A nanobody against a DUF736 domain-containing protein from Acidocella

The starting design is a nanobody that sits across the target's beta strands, with CDR3 along the N-terminal strand and CDR2 reaching over to its neighbours. The structures and the effects on binding all come from computation, so they are plausible estimates rather than measurements.

Target sequence: MEIGIFIKSGEEFRGTIQTLTLSAELIFSPVLVSNGKYKVLYNVFANGCQIGAAWPKTAGSISEFKVQFDDPTFPAPVQAHLVEREIGVFVLTWKRPSWRI

Starting nanobody: QVQLVESGGRLVQTGGSLRLSCAASGDTSRIALLGWFRQAPGKEREFVAAITISGGRTYYADSVAGRFTISRDNAKNTVALQMNSLKPEDTAIYYCAAMGLNPGGIPTTYWGQGTQVTVSS

Backbone model:
Amino acid sequence: MEIGIFIKSGEEFRGTIQTLTLSAELIFSPVLVSNGKYKVLYNVFANGCQIGAAWPKTAGSISEFKVQFDDPTFPAPVQAHLVEREIGVFVLTWKRPSWRI
Amino acid sequence: QVQLVESGGRLVQTGGSLRLSCAASGDTSRIALLGWFRQAPGKEREFVAAITISGGRTYYADSVAGRFTISRDNAKNTVALQMNSLKPEDTAIYYCAAMGLNPGGIPTTYWGQGTQVTVSS
């Protein structure tokens, strides 16, 4: 299910997560190395607090990312994917794990 | 389907101001975000500004922050871009975009035909 729309702005992703119980602005900020270059790895922020991280789904990917974020009110960390749908427009997708018999 | 019609692009002097408008029509019930992108000659299309339908949150590219203002008429699904302190680097075709979340997993992004903005020195 699609739970948010994000805009790539410079080196960041910015947008909102919207589910039945969640409505928050998230910012994906790239990790800056000491030589001023950005890593592919992102820190995920909500309300100025770091709540998670994102990584390329495959090495060198710029269009698909694995995303994990957590909150004390969650029963488990959220595992999601950030996927480009249009140039500069990304959608955060989530699927309930189906590991029960 | 959603149709988008941009207007207001023209020639303007450096330091000048310009207001673009975009009218969305058709079935807009699934649109979550309205915005503007631009494409300068020889460059990729880049994000400019966006506004959420619910809550009115605004997003701006760093290159336009503080100079451009996006606004929306809540009753009409019309979005406007006020562009102040224009620079030659702002010269581009400006595209209106409407973006939605689809519970069926089908992405819904609609684009206008674009309007030319030219900033002379």
């Amino acid at each position: 299910m699609e739970i948010g729309i994000f805009i790539k702005s410079g080196e960041e992703f910015r947008g909102t997560i919207q589910t039945l119980t969640l409505s928050a602005e998230l910012i994906f900020s790239p990790v800056l190395v000491s030589n001023g270059k950005y890593k592919v790895l992102y820190n995920v922020f909500a309300n100025g607090c770091q709540i998670g991280a994102a990584w390329p789904k495959t090495a060198g990917s710029i269009s698909e990312f694995k995303v994990q974020f957590d909150d004390p009110t969650f029963p488990a960390p959220v595992q999601a994917h950030l996927v480009e749908r249009e140039i500069g427009v990304f959608v955060l997708t989530w699927k309930r794990p189906s590991w029960r018999i | 389907q959603v149709q988008l019609v941009e207007s207001g692009g023209r020639l303007v002097q450096t330091g000048g101001s310009l207001r673009l408008s975009c009218a969305a029509s058709g079935d807009t019930s699934r649109i979550a975000l309205l915005g503007w992108f631009r494409q300068a000659p020889g460059k990729e299309r880049e994000f400019v500004a966006a506004i959420t339908i619910s809550g009115g949150r605004t997003y701006y590219a760093d290159s336009v922050a503080g100079r451009f203002t996006i606004s929306r008429d809540n009753a009409k699904n019309t979005v406007a871009l006020q562009m102040n302190s224009l620079k030659p680097e702002d010269t581009a075709i400006y595209y209106c975009a409407a973006m939605g979340l689809n519970p069926g997993g089908i992405p819904t992004t609609y684009w206008g035909q674009g309007t030319q903005v030219t900033v002379s020195s």

Numbering runs sequentially along each chain, without an antibody scheme. In CDR3, Leu101 lies over the target's Glu2 to Ile5, Asn102 makes a backbone hydrogen bond to target Glu2, and Pro107 rests on target Arg85. In CDR2, Arg57 forms a salt bridge with target Glu25 and Tyr59 leans on target Arg14. CDR1's Leu33 and the framework's Phe47 and Phe37 cover the target's hydrophobic Ile5, Ile7 and Val89, respectively.

Once Y59H+L101S+G105H is in the sequence, predicted affinity is lower. The mutant has no reliable pose to inspect, but smaller, more polar side chains replace both Tyr59 on target Arg14 and Leu101 on the N-terminal strand. Lost packing is a plausible cause, though a histidine at CDR3 position 105, beside target Glu2, could also matter.

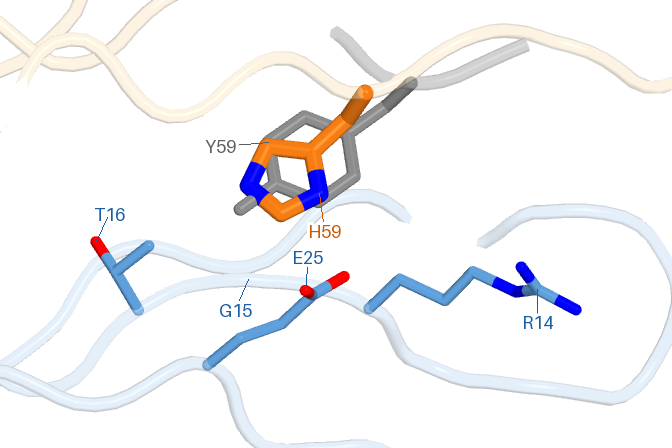
Y59H with target Arg14, Gly15, Thr16 and Glu25, showing the old side chain in gray, the new one in orange and the target's residues in blue. The close-ups each come from a single predicted structure, whose polar contacts are dashed; only those that persist from model to model count as bonds in the text.

What G55R does, basically, is reduce predicted binding. Gly55 in CDR2 has no lasting contact to lose, and the arginine mutant cannot be placed with confidence, so the contacts do not explain the drop.

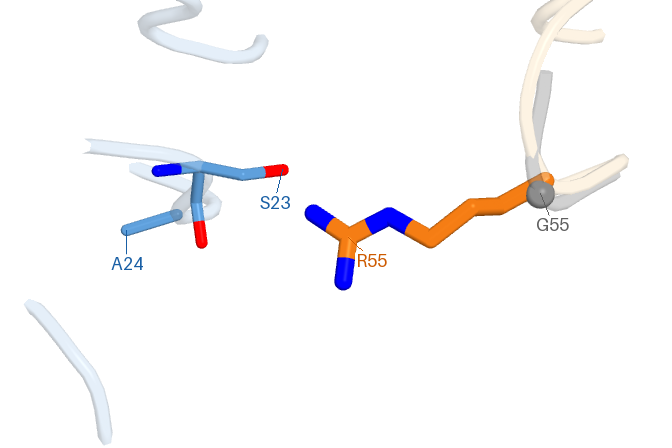
G55R laid onto the earlier design's pose, near target Ser23 and Ala24.

With S54K+P103R+T108V, predicted binding deteriorates relative to the running best. None of the original residues, one in CDR2 and the others in CDR3, holds the target consistently, and no dependable pose emerges. Removing a proline might loosen CDR3, but that is conjecture.

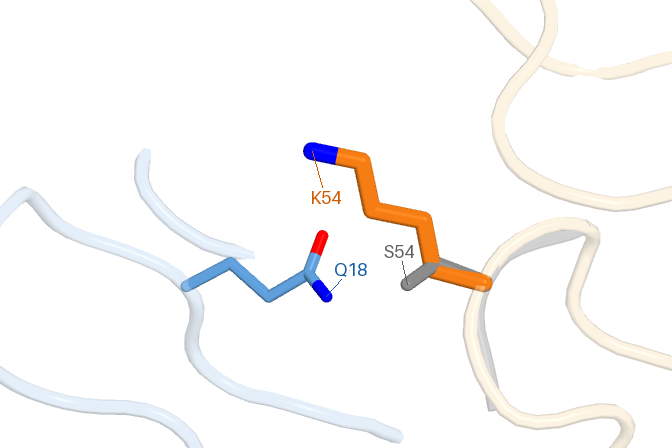
S54K laid onto the earlier design's pose, near target Gln18.

Once L101A+P107N+T109D is in place, affinity is expected to be lower. The pose becomes uncertain. Alanine has little of the surface Leu101 spreads over the target's first strand, and asparagine replaces the ring resting on target Arg85, so CDR3 probably loses packing while gaining a charge at the previously unengaged position 109.

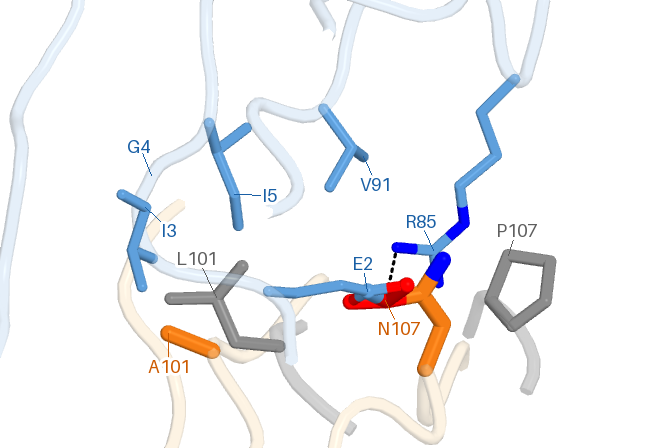
L101A+P107N with target Glu2 to Ile5, Arg85 and Val91.

The modelled effect of A32V+L33W+N102V is to reduce binding. Ala32 and Leu33 both face target Ile5, and enlarging them together may crowd CDR1, while the Asn102 hydrogen bond to target Glu2 may also suffer. Without a trustworthy pose these possibilities cannot be separated.

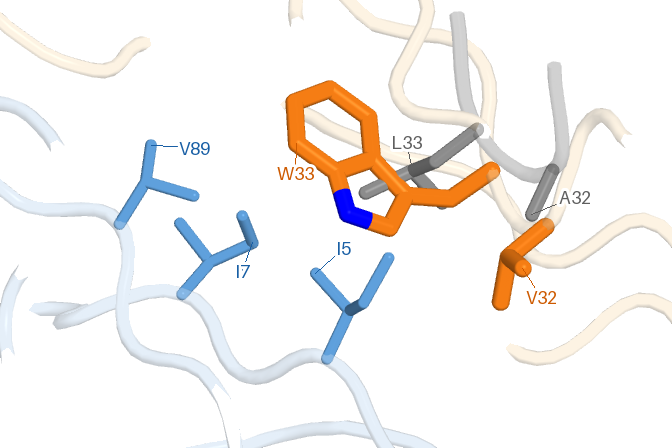
L33W+A32V with target Ile5, Ile7 and Val89.

With S54K+L101F+P107F, predicted binding improves on the running best. Where proline reached only target Arg85, Phe107 also covers Ile5 and Val91 and makes a backbone hydrogen bond to Glu2. Phe101 stays on target Glu2 and Ile5, the previously unengaged position 54 now grazes target Gln18 and Ser23, and Thr109 gains a hydrogen bond to target Glu86. Aromatic rings over a hydrophobic patch are a reasonable explanation, although no mutation is tested alone. This mutant becomes the running best.

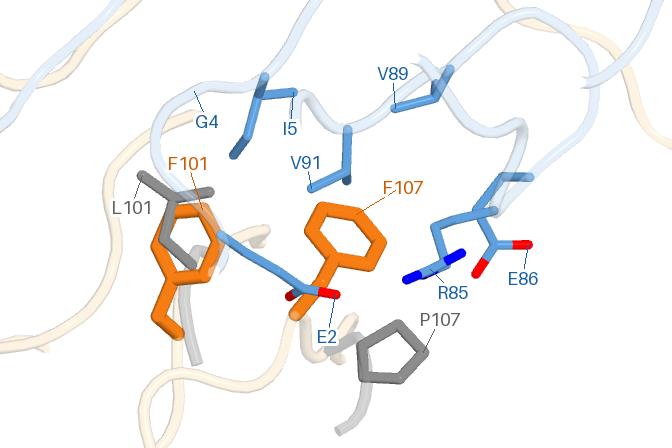
L101F+P107F with target Glu2, Ile5, Arg85, Val91 and their neighbours.

Once G55R+G105S+I106R is added, predicted affinity is essentially unchanged. Arg55 hydrogen-bonds to target Ser23 and Ser105 settles against target Met1, both more than the glycines offered. But Arg106, replacing an isoleucine that brushed target Glu2, brings a positive charge close to target Arg85. Gains and repulsion may cancel, and the mutations are not kept.

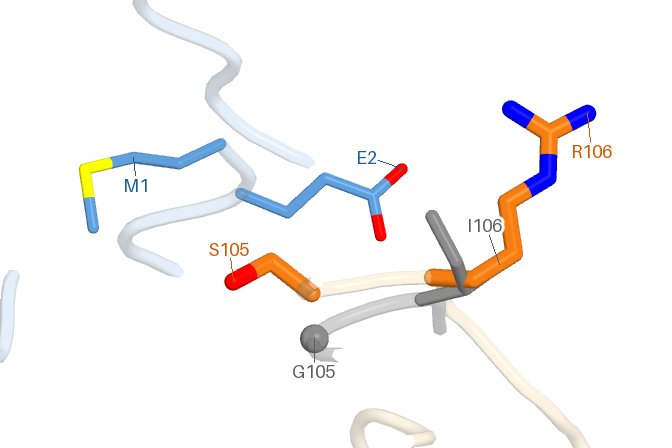
I106R+G105S with target Met1 and Glu2.

What R57H+F101M+F107I does in the model is weaken binding. His57 loses the salt bridge to target Glu25, and Met101 lets go of target Ile5. Ile107 still covers Ile5 and makes backbone hydrogen bonds, but no longer packs against target Arg85 or Val91. New contacts elsewhere, including a hydrogen bond from Tyr59 to target Glu25, apparently fail to compensate.

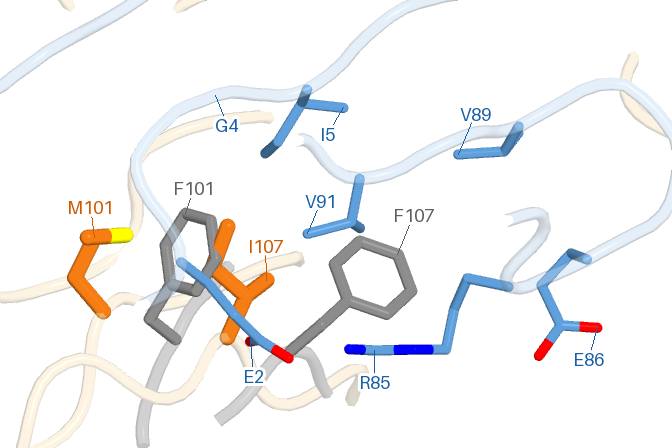
F107I+F101M with target Glu2, Ile5, Arg85, Val91 and their neighbours.

With M99F, predicted binding stays level with the running best. Methionine and phenylalanine at this CDR3 position both lie against target Val89, so the ring seems to fit without adding anything. Met99 stays.

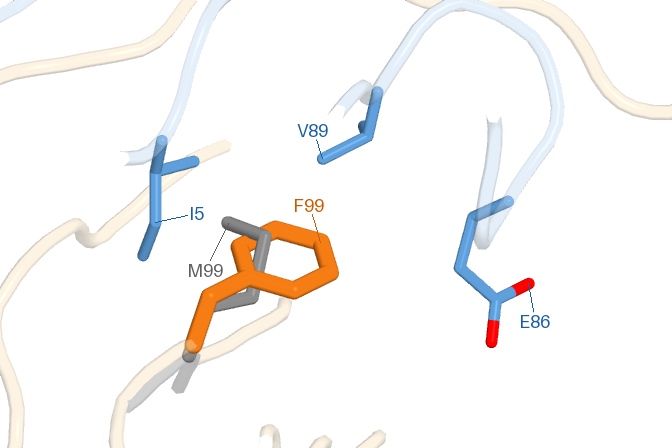
M99F with target Ile5, Glu86 and Val89.

Once L33G+R57N+F107P is in the sequence, predicted affinity is far lower. No convincing pose remains. The mutations remove Leu33's light touch on target Ile5 and Ile7, the charge that pairs with target Glu25, and the ring spanning target Ile5, Arg85 and Val91. Weakening all three CDRs at once is probably too much.

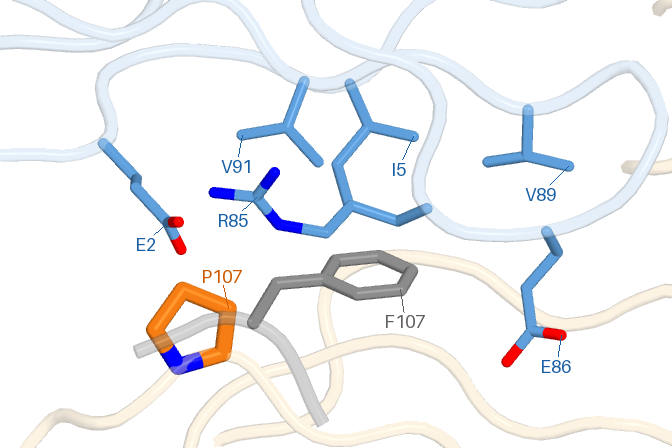
F107P laid onto the earlier design's pose, with target Glu2, Ile5, Arg85 and Val91.

What K54L+Y59I+F101Y does is sharply reduce predicted binding. Lys54 is only peripheral, but Tyr59 by now covers target Ile7, Arg14 and Gly15, a broad surface that a short, branched isoleucine may not span. Tyr101 also adds a hydroxyl to the ring on target Ile5. The pose is too uncertain to assign blame.

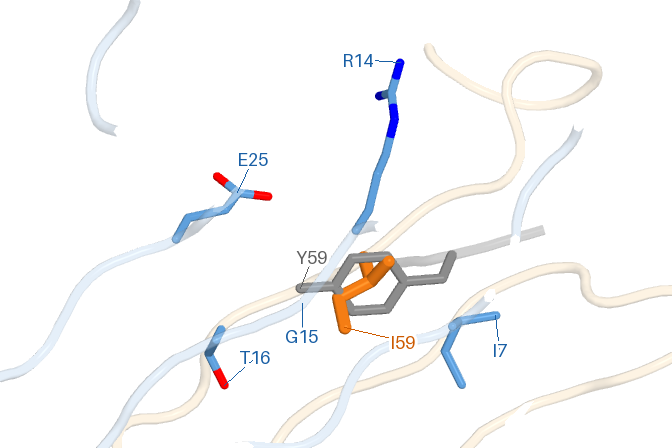
Y59I with target Ile7, Arg14, Gly15, Thr16 and Glu25.

With F101K, computed binding holds about steady against the running best. Lysine trades the ring's packing on target Glu2 and Ile5 for a hydrogen bond to the Glu2 backbone. Met99 moves onto target Ile5 and Ile7, perhaps compensating, while Tyr59 slips off target Ile7 and Phe107 off target Arg85. Position 101 therefore need not be aromatic, though Phe101 is retained.

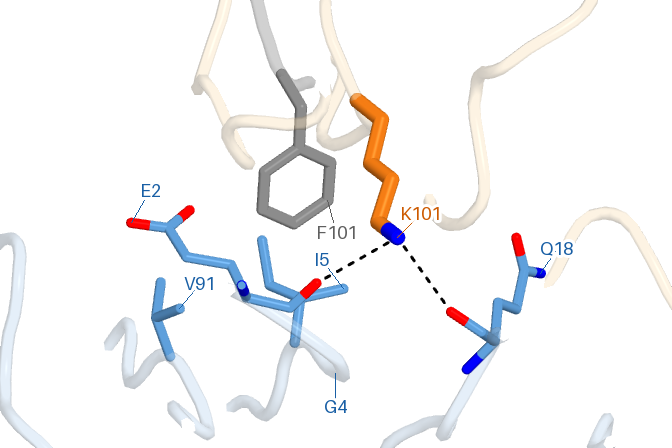
F101K with target Glu2, Gly4, Ile5, Gln18 and Val91.

Once Y59I+G105K+F107D is introduced, affinity is expected to be much lower. The model finds no settled pose. Tyr59's cover of target Arg14 is again at stake, a lysine replaces the glycine beside target Glu2, and aspartate takes Phe107's place by target Ile5 and Val91. Burying a carboxylate there would likely be costly, even with target Arg85 nearby.

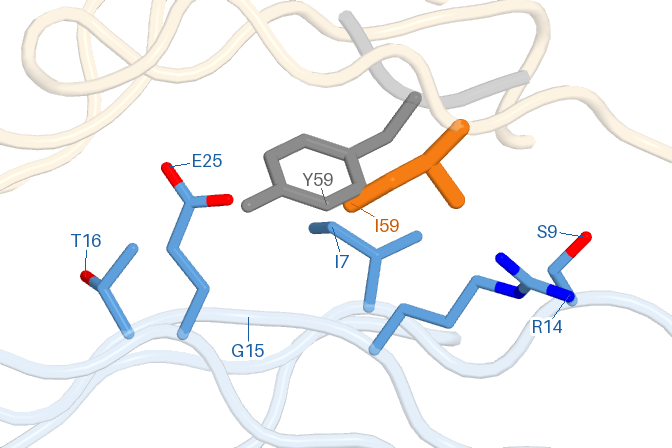
Y59I with target Ile7, Ser9, Arg14, Gly15, Thr16 and Glu25.

The predicted effect of K54I+Y59D+F107D is a large reduction in binding. Besides changing the peripheral Lys54, it turns the rings on target Arg14 and Arg85 into aspartates, and again the pose is unresolved. Opposite charges might look attractive, but the rings also cover hydrophobic residues, which aspartate presumably serves poorly.

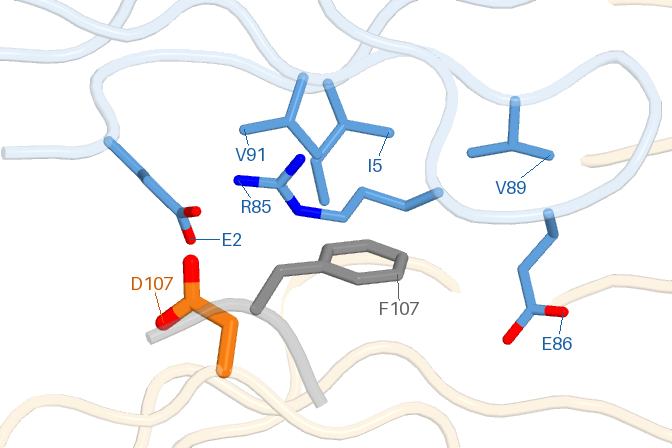
F107D laid onto the earlier design's pose, with target Glu2, Ile5, Arg85 and Val91.

With T52D+G55R+G105S, predicted binding improves relative to the running best. Arg55 fills space glycine left unused, lying along target Thr16 and Glu25 and hydrogen-bonding to Ser23. Ser105 meets target Met1 and pairs backbone to backbone with Glu2, while Asp52 just reaches target Thr16. The framework's Glu46 and Phe47 engage target Ile87, although Arg57 stops packing on target Glu25 and the hydrogen bonds from Tyr60 and Thr109 go.

G55R hurt the starting design, so its value seems to depend on context. Compared with the neutral G55R+G105S+I106R, this mutant both gains Asp52 and keeps Ile106, and either could account for the difference. It becomes the running best.

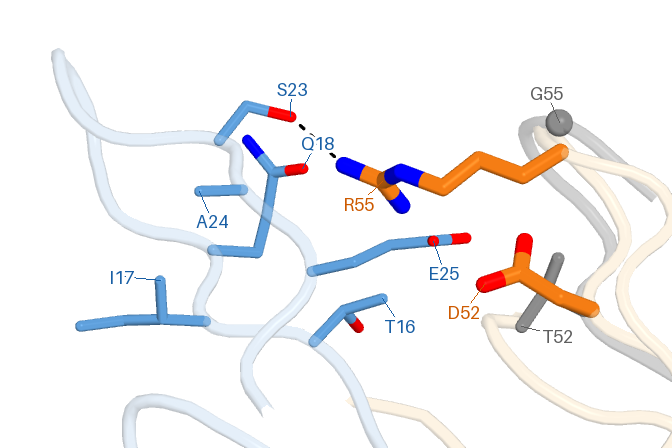
G55R+T52D with target Thr16, Gln18, Ser23, Glu25 and their neighbours.

Once T109I is in the sequence, predicted affinity is higher. Thr109 in CDR3 has been left only skimming target Glu86, whereas isoleucine packs against it, probably using the nonpolar stem of the glutamate. Here the gain belongs to a single mutation, and it is carried forward.

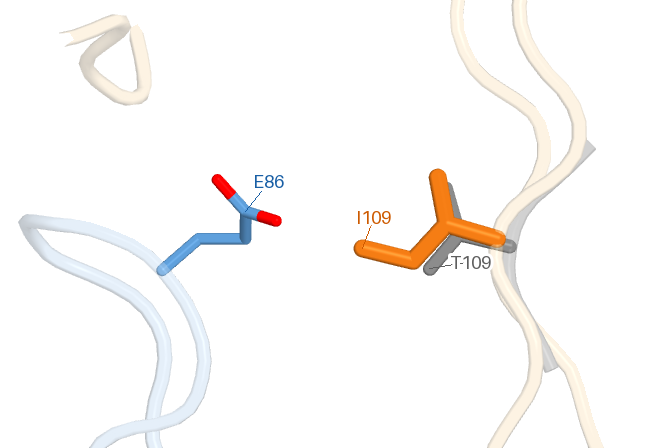
T109I with target Glu86.

What A32I+I53V+I106R does is leave predicted binding much as it was. Ile32 sits more firmly than alanine on target Ile5 and Phe101 picks up target Ile3, while position 53 stays clear of the target and position 106 still only brushes target Glu2. The extra packing brings no evident net benefit, and the running best stands.

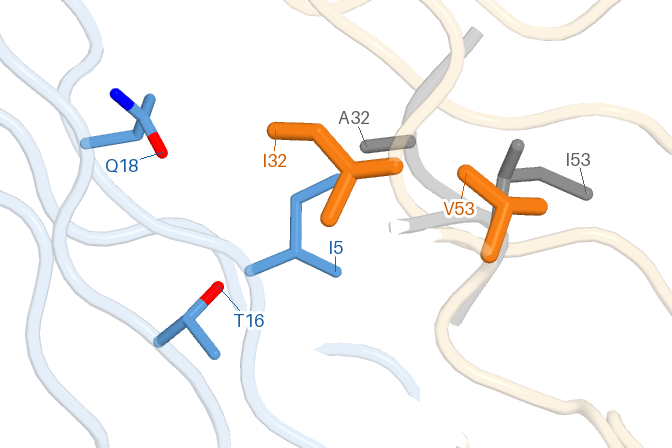
A32I+I53V with target Ile5, Thr16 and Gln18.

With S105N, modelled binding persists about unchanged from the running best. Asparagine keeps serine's contact with target Met1 and its main-chain hydrogen bond to target Glu2, which suggests that the backbone matters more here than the choice between these side chains. Ser105 stays.

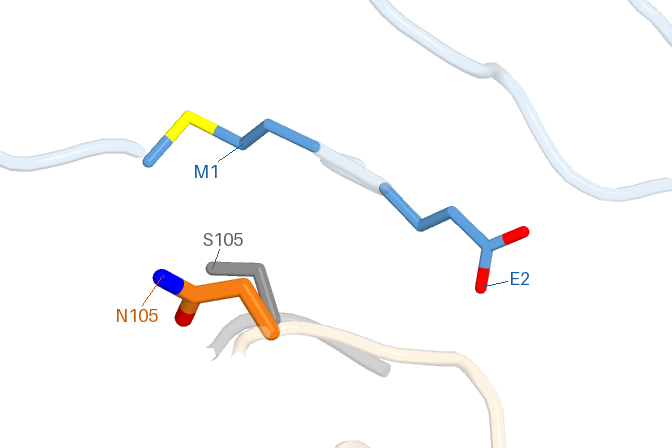
S105N with target Met1 and Glu2.

The best design overall is the one completed by T109I, carrying T52D+S54K+G55R+L101F+G105S+P107F+T109I. It is predicted to bind far better than the start, with moderate confidence in the modelled interface.

Final nanobody: QVQLVESGGRLVQTGGSLRLSCAASGDTSRIALLGWFRQAPGKEREFVAAIDIKRGRTYYADSVAGRFTISRDNAKNTVALQMNSLKPEDTAIYYCAAMGFNPGSIFTIYWGQGTQVTVSS

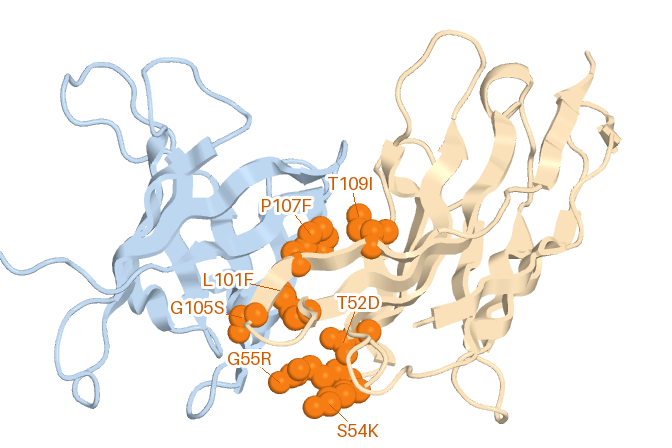
The whole final complex, with the target in pale blue, the nanobody in pale orange and the side chains that differ from the start as orange spheres.

The predictions favor a nanobody that covers the target's hydrophobic strand residues and hydrogen-bonds to the edge at Glu2. In CDR3 that means phenylalanine at 107 over target Ile5, Arg85 and Val91, phenylalanine or lysine at 101, serine or asparagine at 105, methionine or phenylalanine at 99, and isoleucine at 109 against target Glu86. In CDR2 they favor tyrosine at 59 over target Ile7, Arg14 and Gly15 and, in this background, arginine at 55 reaching target Ser23 and Glu25. Leu33 stays on target Ile5, and the framework, notably Phe37 and Phe47, covers target Glu86 to Val89. Arg57 ends up near the like charge of target Arg14, so its original salt bridge should not be assumed essential.

The predictions argue against giving up the rings at 59 and 107, especially for aspartate, and against very small side chains at 101, though all these warnings come from mutants with several changes at once.